# A nanobody against a Clostridioides difficile PRD domain

The nanobody covers a mostly helical surface of a PRD domain-containing protein from Clostridioides difficile, where charged side chains and histidines lie among aromatic and aliphatic ones.

Target sequence: MNAQLSEGHTLASDITKLIQEVLSIVRYHFRIEFHEESVFYYRFIMHLKFFAQRLLLDSAHEGETDKELLSIIKSKYNKEFECVVKIKNFIKKQYNYILTDDELIYLTIHLAKVVKDSNM

Starting nanobody: QVQLVQSGGGLVQAGGSLRLSCAASVRTVYLLDAGWYRQAPGKQRELVADIDLGGIALYADSGKGRFTISRDNAKNTVYLQMNRLKPEDTAVYYCHAEVILGDRGNAWGQGTQVTVSS

The two are predicted to dock like this:
């Protein structure tokens, strides 16, 4: 990802701020410390970076809605999905963006893996 | 019982290219994280590449820069594009995926021979 630095604001600094806000929600919800060297944390951060870039550049995201998969994910990862709802509400409020069903699915699955890894 | 069906492979000269495909045998299976492994005779099965549900890929050093893993979630299919093949890439290649259909489980493909002649 390429970002151009400018006085006051850069895309890279705005992406970092959004990621830190999401990580704070996760950290407080689960009361965990991340294992920042793990592949699970790396993948979680990379998905957050791609998501943040789409949101901040106002790029269209046309994910396919899979209501059956979303229902399965909500049931199997209900504690993680509760956290993702907090993230969804934060993003809507602060950025006026509504997470798509596929974004909710991806976020829940990767969050579940990162949280499981952090409790090891 | 879920099976992953592989296609592609075969005999190719060094420097050539092959594309491997891997798809779920039934439409109602969801592939989560998926990857490709390989096994040469007398050796342990080793990771070649893996890709998560959202498309973030990781590569073993042996194929880095030459191999590309990708996926098409609408087709429940994972691909491995192998370029600039070397004789040491000769192996049976297996796809693997974490699957979700009722209980969370793991599924493997049947294996595909790749032979790279010098």
């Amino acid at each position: 990802m390429n970002a151009q630095l400018s006085e006051g604001h850069t895309l890279a600094s705005d992406i970092t701020k959004l990621i830190q806000e999401v990580l704070s929600i996760v950290r407080y919800h689960f009361r965990i410390e991340f294992h920042e060297e793990s592949v699970f944390y790396y993948r979680f951060i990379m998905h957050l970076k791609f998501f943040a870039q789409r949101l901040l550049l106002d790029s269209a995201h046309e994910g396919e809605t899979d209501k059956e998969l979303l229902s399965i994910i909500k049931s199997k990862y209900n504690k993680e999905f509760e956290c993702v709802v907090k993230i969804k509400n934060f993003i809507k409020k602060q950025y006026n963006y509504i997470l798509t069903d596929d974004e909710l699915i991806y976020l829940t699955i990767h969050l579940a893996k990162v949280v499981k890894d952090s409790n090891m | 019982q879920v099976q992953l069906v592989q296609s592609g492979g075969g005999l190719v000269q060094a420097g050539g290219s092959l594309r491997l495909s891997c798809a779920a045998s039934v439409r109602t299976v969801y592939l989560l994280d998926a990857g490709w492994y390989r096994q040469a005779p007398g050796k342990q099965r080793e990771l070649v590449a893996d890709i998560d549900l959202g498309g973030i890929a990781l590569y073993a050093d042996s194929g880095k820069g030459r191999f590309t893993i990708s996926r098409d979630n609408a087709k429940n299919t994972v691909y491995l594009q192998m370029n600039r093949l070397k004789p040491e890439d000769t192996a049976v290649y297996y796809c693997h995926a974490e699957v979700i259909l009722g209980d969370r489980g793991n599924a493997w493909g049947q294996g595909t021979q790749v032979t790279v002649s010098s």

Residues are numbered sequentially along each chain, without an antibody numbering scheme. All structures and binding effects are model predictions, and experiments might show otherwise. Each mutant is made from and compared with the template, the best design so far. Swaps always refer to the nanobody.

## CDR2 and its neighbouring loops

What does T28S + G54N + I56L + R104Q do to the starting design? Predicted binding improves, and this mutant becomes the template. In CDR2, G54 only grazed the target, whereas N54 rests against target H47 and Y106 and hydrogen-bonds to H110. L56 keeps its backbone hydrogen bond to target R43 and shifts its packing from H47 and F50 toward Y42 and R43. In CDR3, Q104 gives up a hydrogen bond to target Y77 but removes a positive charge near K113. Position 28 makes no lasting contact. The new polar bond and reduced repulsion may both help.

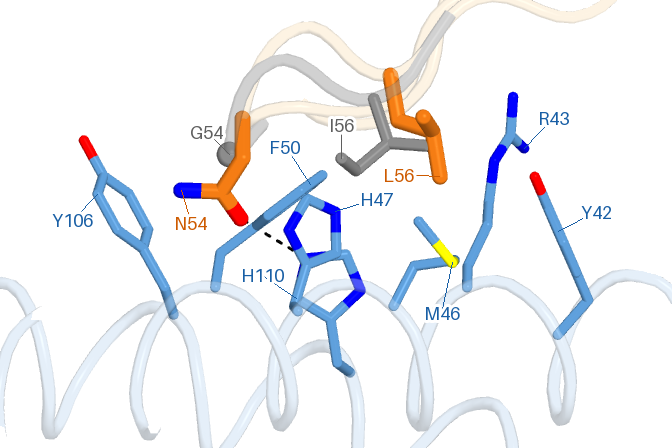
I56L and G54N near target R43, H47 and H110, with old side chains gray, new ones orange and target residues blue. In every panel, a dashed line is a polar contact in that particular model; the text goes by what most predictions agree on, which may be fewer bonds.

How does L32Q + I51A + N54S + L58K fare? Predicted binding falls sharply, with no reliable pose. Serine may be too short to replace the binder's N54, and K58 puts a positive charge where leucine lay against target V39, Y42 and R43. Positions 32 and 51 had only glancing contacts.

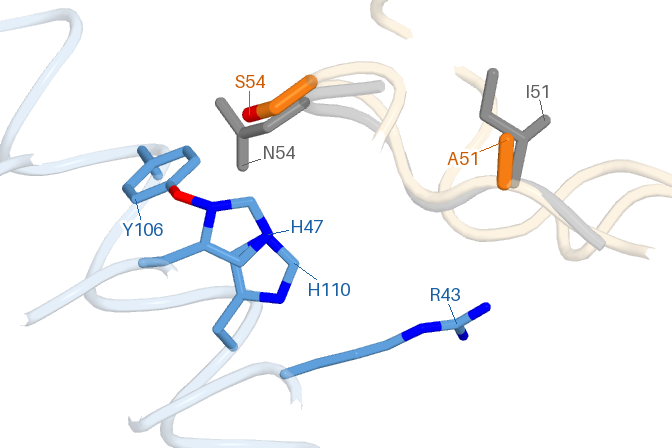
N54S and I51A beside target R43, H47, Y106 and H110.

What follows from I51T + L53I + V99I? Predicted binding is improved, so these swaps join the template. I53 still packs against target Y106 and I109 but leaves H110, while positions 51 and 99 contribute little or no contact. The binder's Y30 and I100 now reach target I72, hinting at better-seated loops.

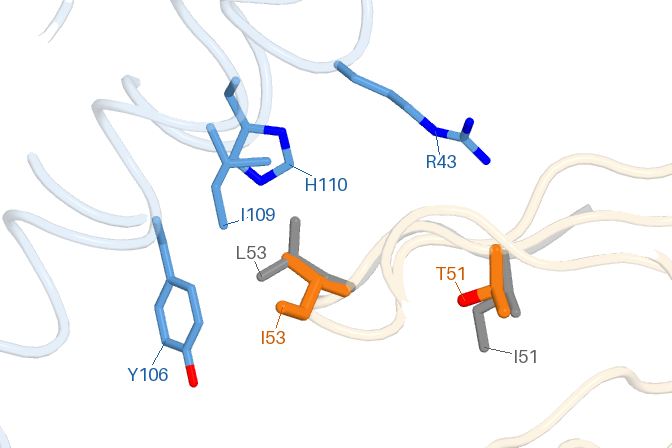
L53I and I51T with target R43, Y106, I109 and H110.

And L31I + D50N + L101Y? This mutant improves predicted binding and takes over as the template. N50 hydrogen-bonds to target R43 where aspartate formed a salt bridge, so a neutral partner seems sufficient here. Positions 31 and 101 have no stable contact, and some packing on target I72 and I109 is lost. The contacts do not explain the gain.

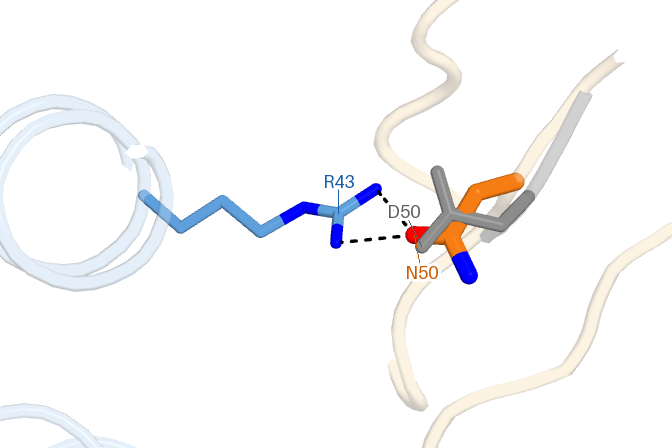
D50N next to target R43.

What comes of N50M + D52Y + L56Y + L58V, all in CDR2? Predicted binding is greatly reduced, and no dependable complex emerges. The binder's D52 paired with target R43, hydrogen-bonded to H47 and lay against H110. Tyrosine lacks its charge and may crowd the site, while M50 cannot replace asparagine's polar bond to R43.

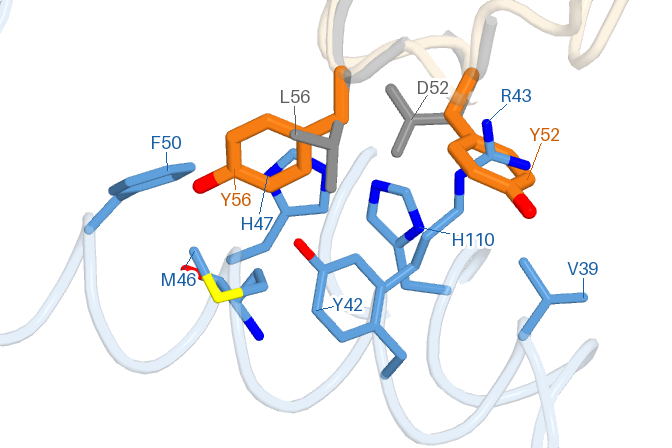
D52Y and L56Y, overlaid on the earlier pose, near target R43, M46 and H47.

## The charged centre and the CDR1 edge

What is the effect of D52E + E98D + I100T? Predicted binding drops steeply, leaving the pose uncertain. Both acids keep their charge but change length, which may misalign position 52 with target R43 and position 98 with K113. Threonine also offers less nonpolar surface than the binder's I100, which packed against target I72 and K76.

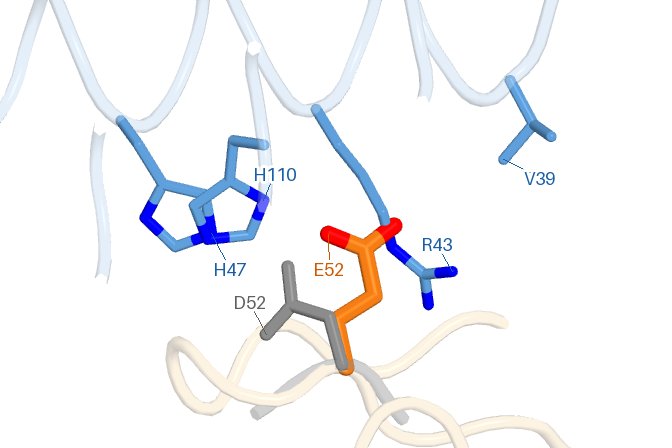
D52E, overlaid on the earlier pose, beside target R43, H47 and H110.

How does the nanobody respond to Y30R + T51Y + L56F + A57G? Its predicted binding is much weaker, without a trustworthy pose. In CDR1, Y30 hydrogen-bonded to target D66 and leaned on L69, a dual role that flexible arginine may fill poorly. The new rings at 51 and 56 could also disturb CDR2.

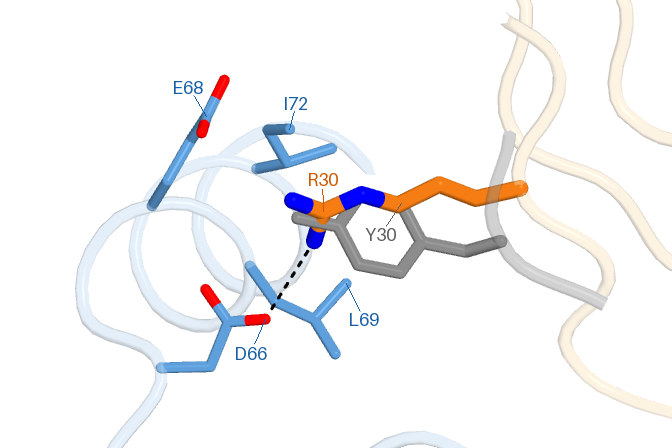
Y30R facing target D66, E68, L69 and I72.

Where does D33E + D52N + L58V lead? To a large reduction in predicted binding and an unresolved pose. In the template, D33 bridges target R43 and K113, and the longer glutamate may not fit between them. N52 lacks the charge to pair with R43, and V58 shortens a packing side chain.

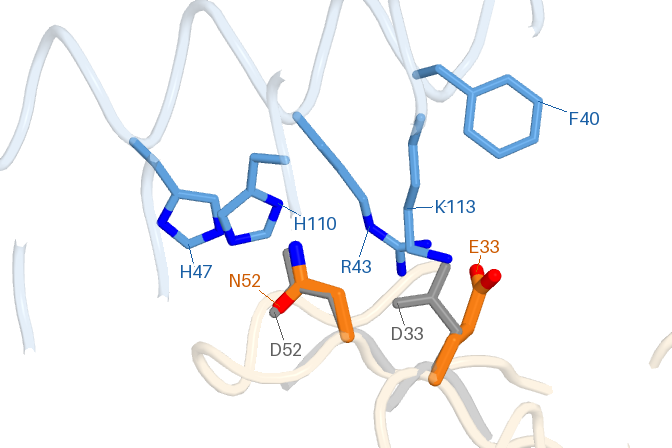
D33E and D52N, overlaid on the earlier pose, near target R43, H47 and K113.

What happens with Y30H + D33G + D52W + L56I? Predicted binding is far lower, and the nanobody shifts position. G33 and W52 lose the salt bridges, with tryptophan resting on target H47 and Y106 instead. H30 keeps target L69 but loses D66, and I56 moves toward F50. New contacts with target I105, I109 and R54 apparently cannot compensate.

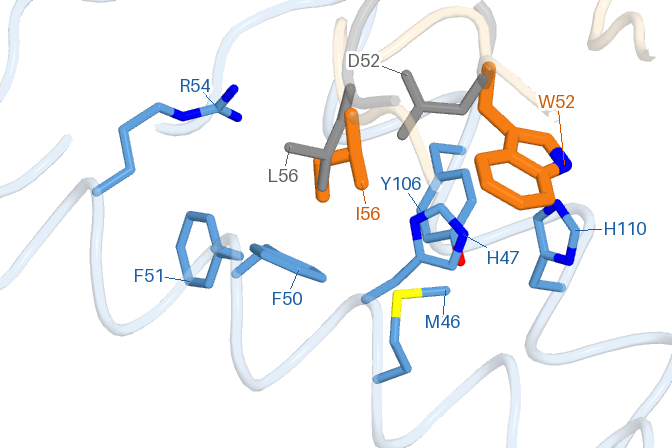
L56I and D52W near target H47, F50 and Y106, with the old binder overlaid on the new pose.

What does Y30M + L32I + N54V + E98Q bring? A steep loss of predicted binding, with no credible placement. M30 and V54 lack the polar groups that bonded to target D66 and H110, and Q98 cannot form a salt bridge with K113. Any of these could contribute.

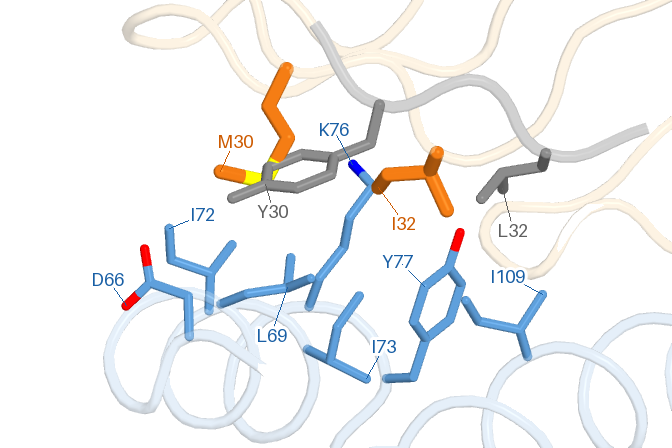
Y30M and L32I with target D66, L69, Y77 and I109.

How about Y30L + D52G + I53L + L56R? Predicted binding is heavily reduced, and the model cannot settle on a pose. L30 has no hydroxyl for target D66. G52 removes an acid beside target R43 while R56 adds a positive charge there, probably an unfavourable pairing.

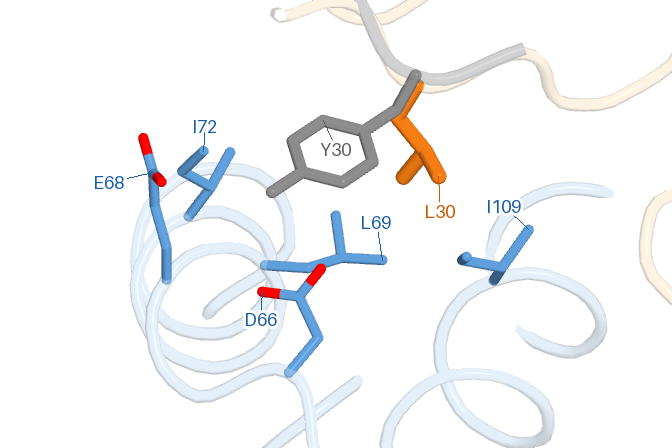
Y30L, overlaid on the earlier pose, near target D66, L69 and I72.

What results from Y30H + N50D + T51I + N54A? Predicted binding is reduced. H30 loses the hydrogen bond to target D66, and A54 keeps only its packing on Y106, although the binder's D52 picks up a bond to H110. D50 regains its salt bridge with target R43 as the binder's D33 loses its own, suggesting that these acids compete.

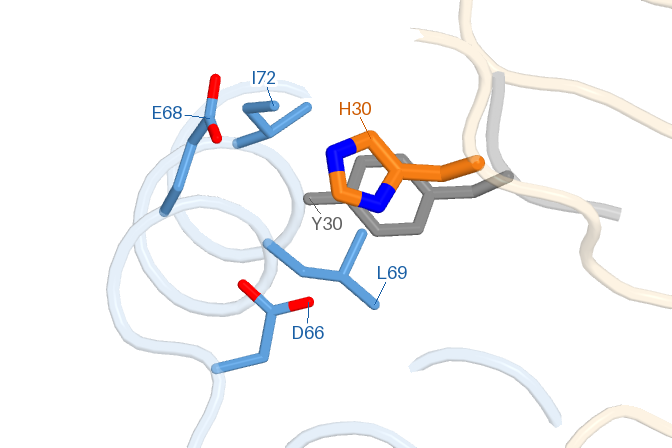
Y30H beside target D66, E68, L69 and I72.

## Around target K113 and R43

How does L32P + E98I + I100L compare? Predicted binding declines sharply, and no pose is well supported. I98 removes a charged partner of target K113, L100 reshapes the contact with I72 and K76, and proline may distort CDR1.

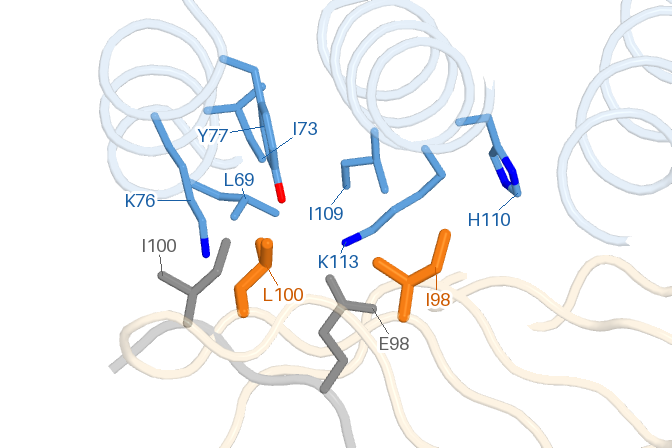
I100L and E98I near target K76, Y77 and K113.

What does L56S + L58Q + E98D change? It greatly lowers predicted binding and leaves the placement in doubt. Polar side chains replace the leucines that covered target V39, Y42, M46 and the stem of R43, likely weakening that packing. The shorter D98 may also fall short of target K113.

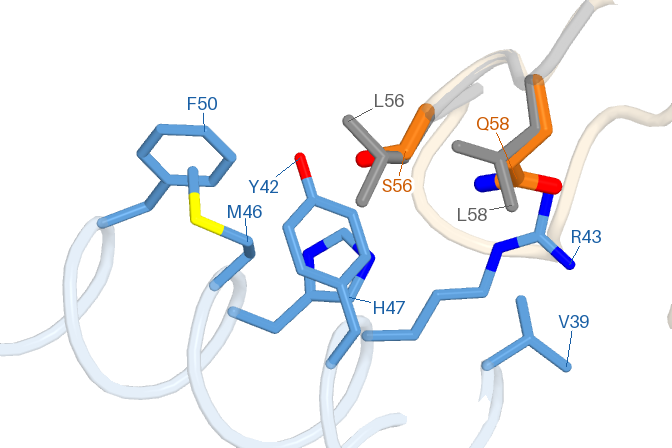
L58Q and L56S, overlaid on the earlier pose, against target V39, Y42, R43 and M46.

What about D33I + N50D + T51I? Predicted binding is much reduced. I33 touches target H110 but cannot pair with R43 or K113, and D50's salt bridge to R43 does not appear to compensate. Since D50 and I51 both occurred in earlier templates, D33I is the likeliest cause, though it is not tested alone.

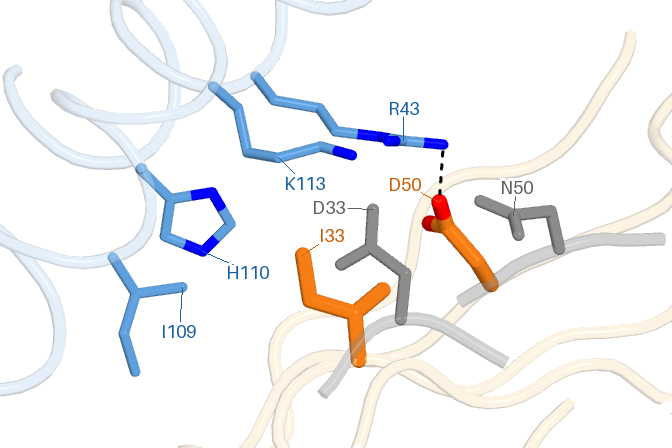
D33I and N50D with target R43, I109, H110 and K113.

How does T51N + D52N + L56I + L58V turn out? Predicted binding suffers badly, with no convincing pose. N52 preserves aspartate's shape but removes its charge beside target R43. The beta-branched I56 and V58 may also fit the neighbouring nonpolar patch less well than leucines.

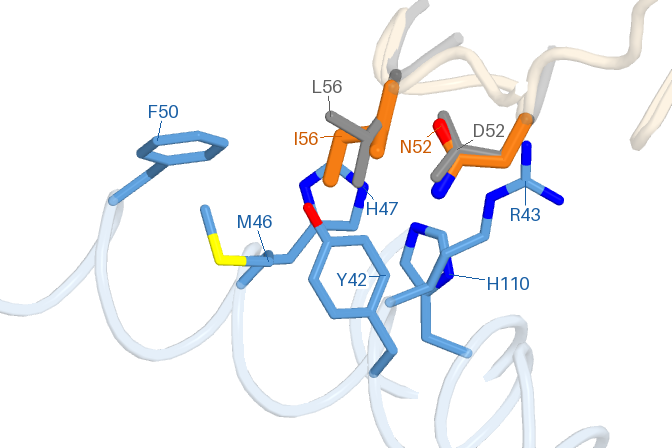
D52N and L56I, overlaid on the earlier pose, near target R43, M46 and H47.

## What this target wants from a binder

The best design carries T28S + L31I + D50N + I51T + L53I + G54N + I56L + V99I + L101Y + R104Q. Its predicted binding is far better than the start's, and its interface is modelled with confidence.

Final nanobody: QVQLVQSGGGLVQAGGSLRLSCAASVRSVYILDAGWYRQAPGKQRELVANTDINGLALYADSGKGRFTISRDNAKNTVYLQMNRLKPEDTAVYYCHAEIIYGDQGNAWGQGTQVTVSS

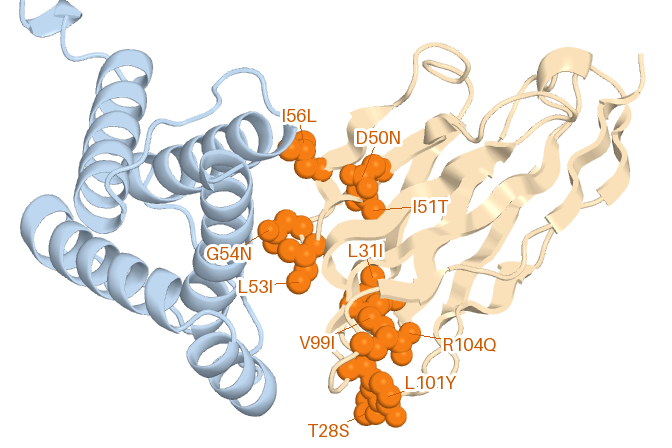
The final complex, with the target pale blue, the binder pale orange and side chains that differ from the start as orange spheres.

Because swaps always come in groups, preferences at single positions are inferences. The predictions favor acids of the right length facing target R43 and K113: binder D33, D52 and E98. They favor asparagines at 50 and 54, hydrogen-bonding to target R43 and H110, and tyrosine at 30 for target D66 and L69. Around this polar centre they favor aliphatic packing, with binder L56 and L58 on the target patch from V39 to H47, I53 on Y106, and I100 on I72 and K76.

They argue against neutralizing or resizing those acids, placing positive charge near target R43 or K113, replacing the binder's Y30, and putting polar or aromatic side chains in place of its L56 and L58.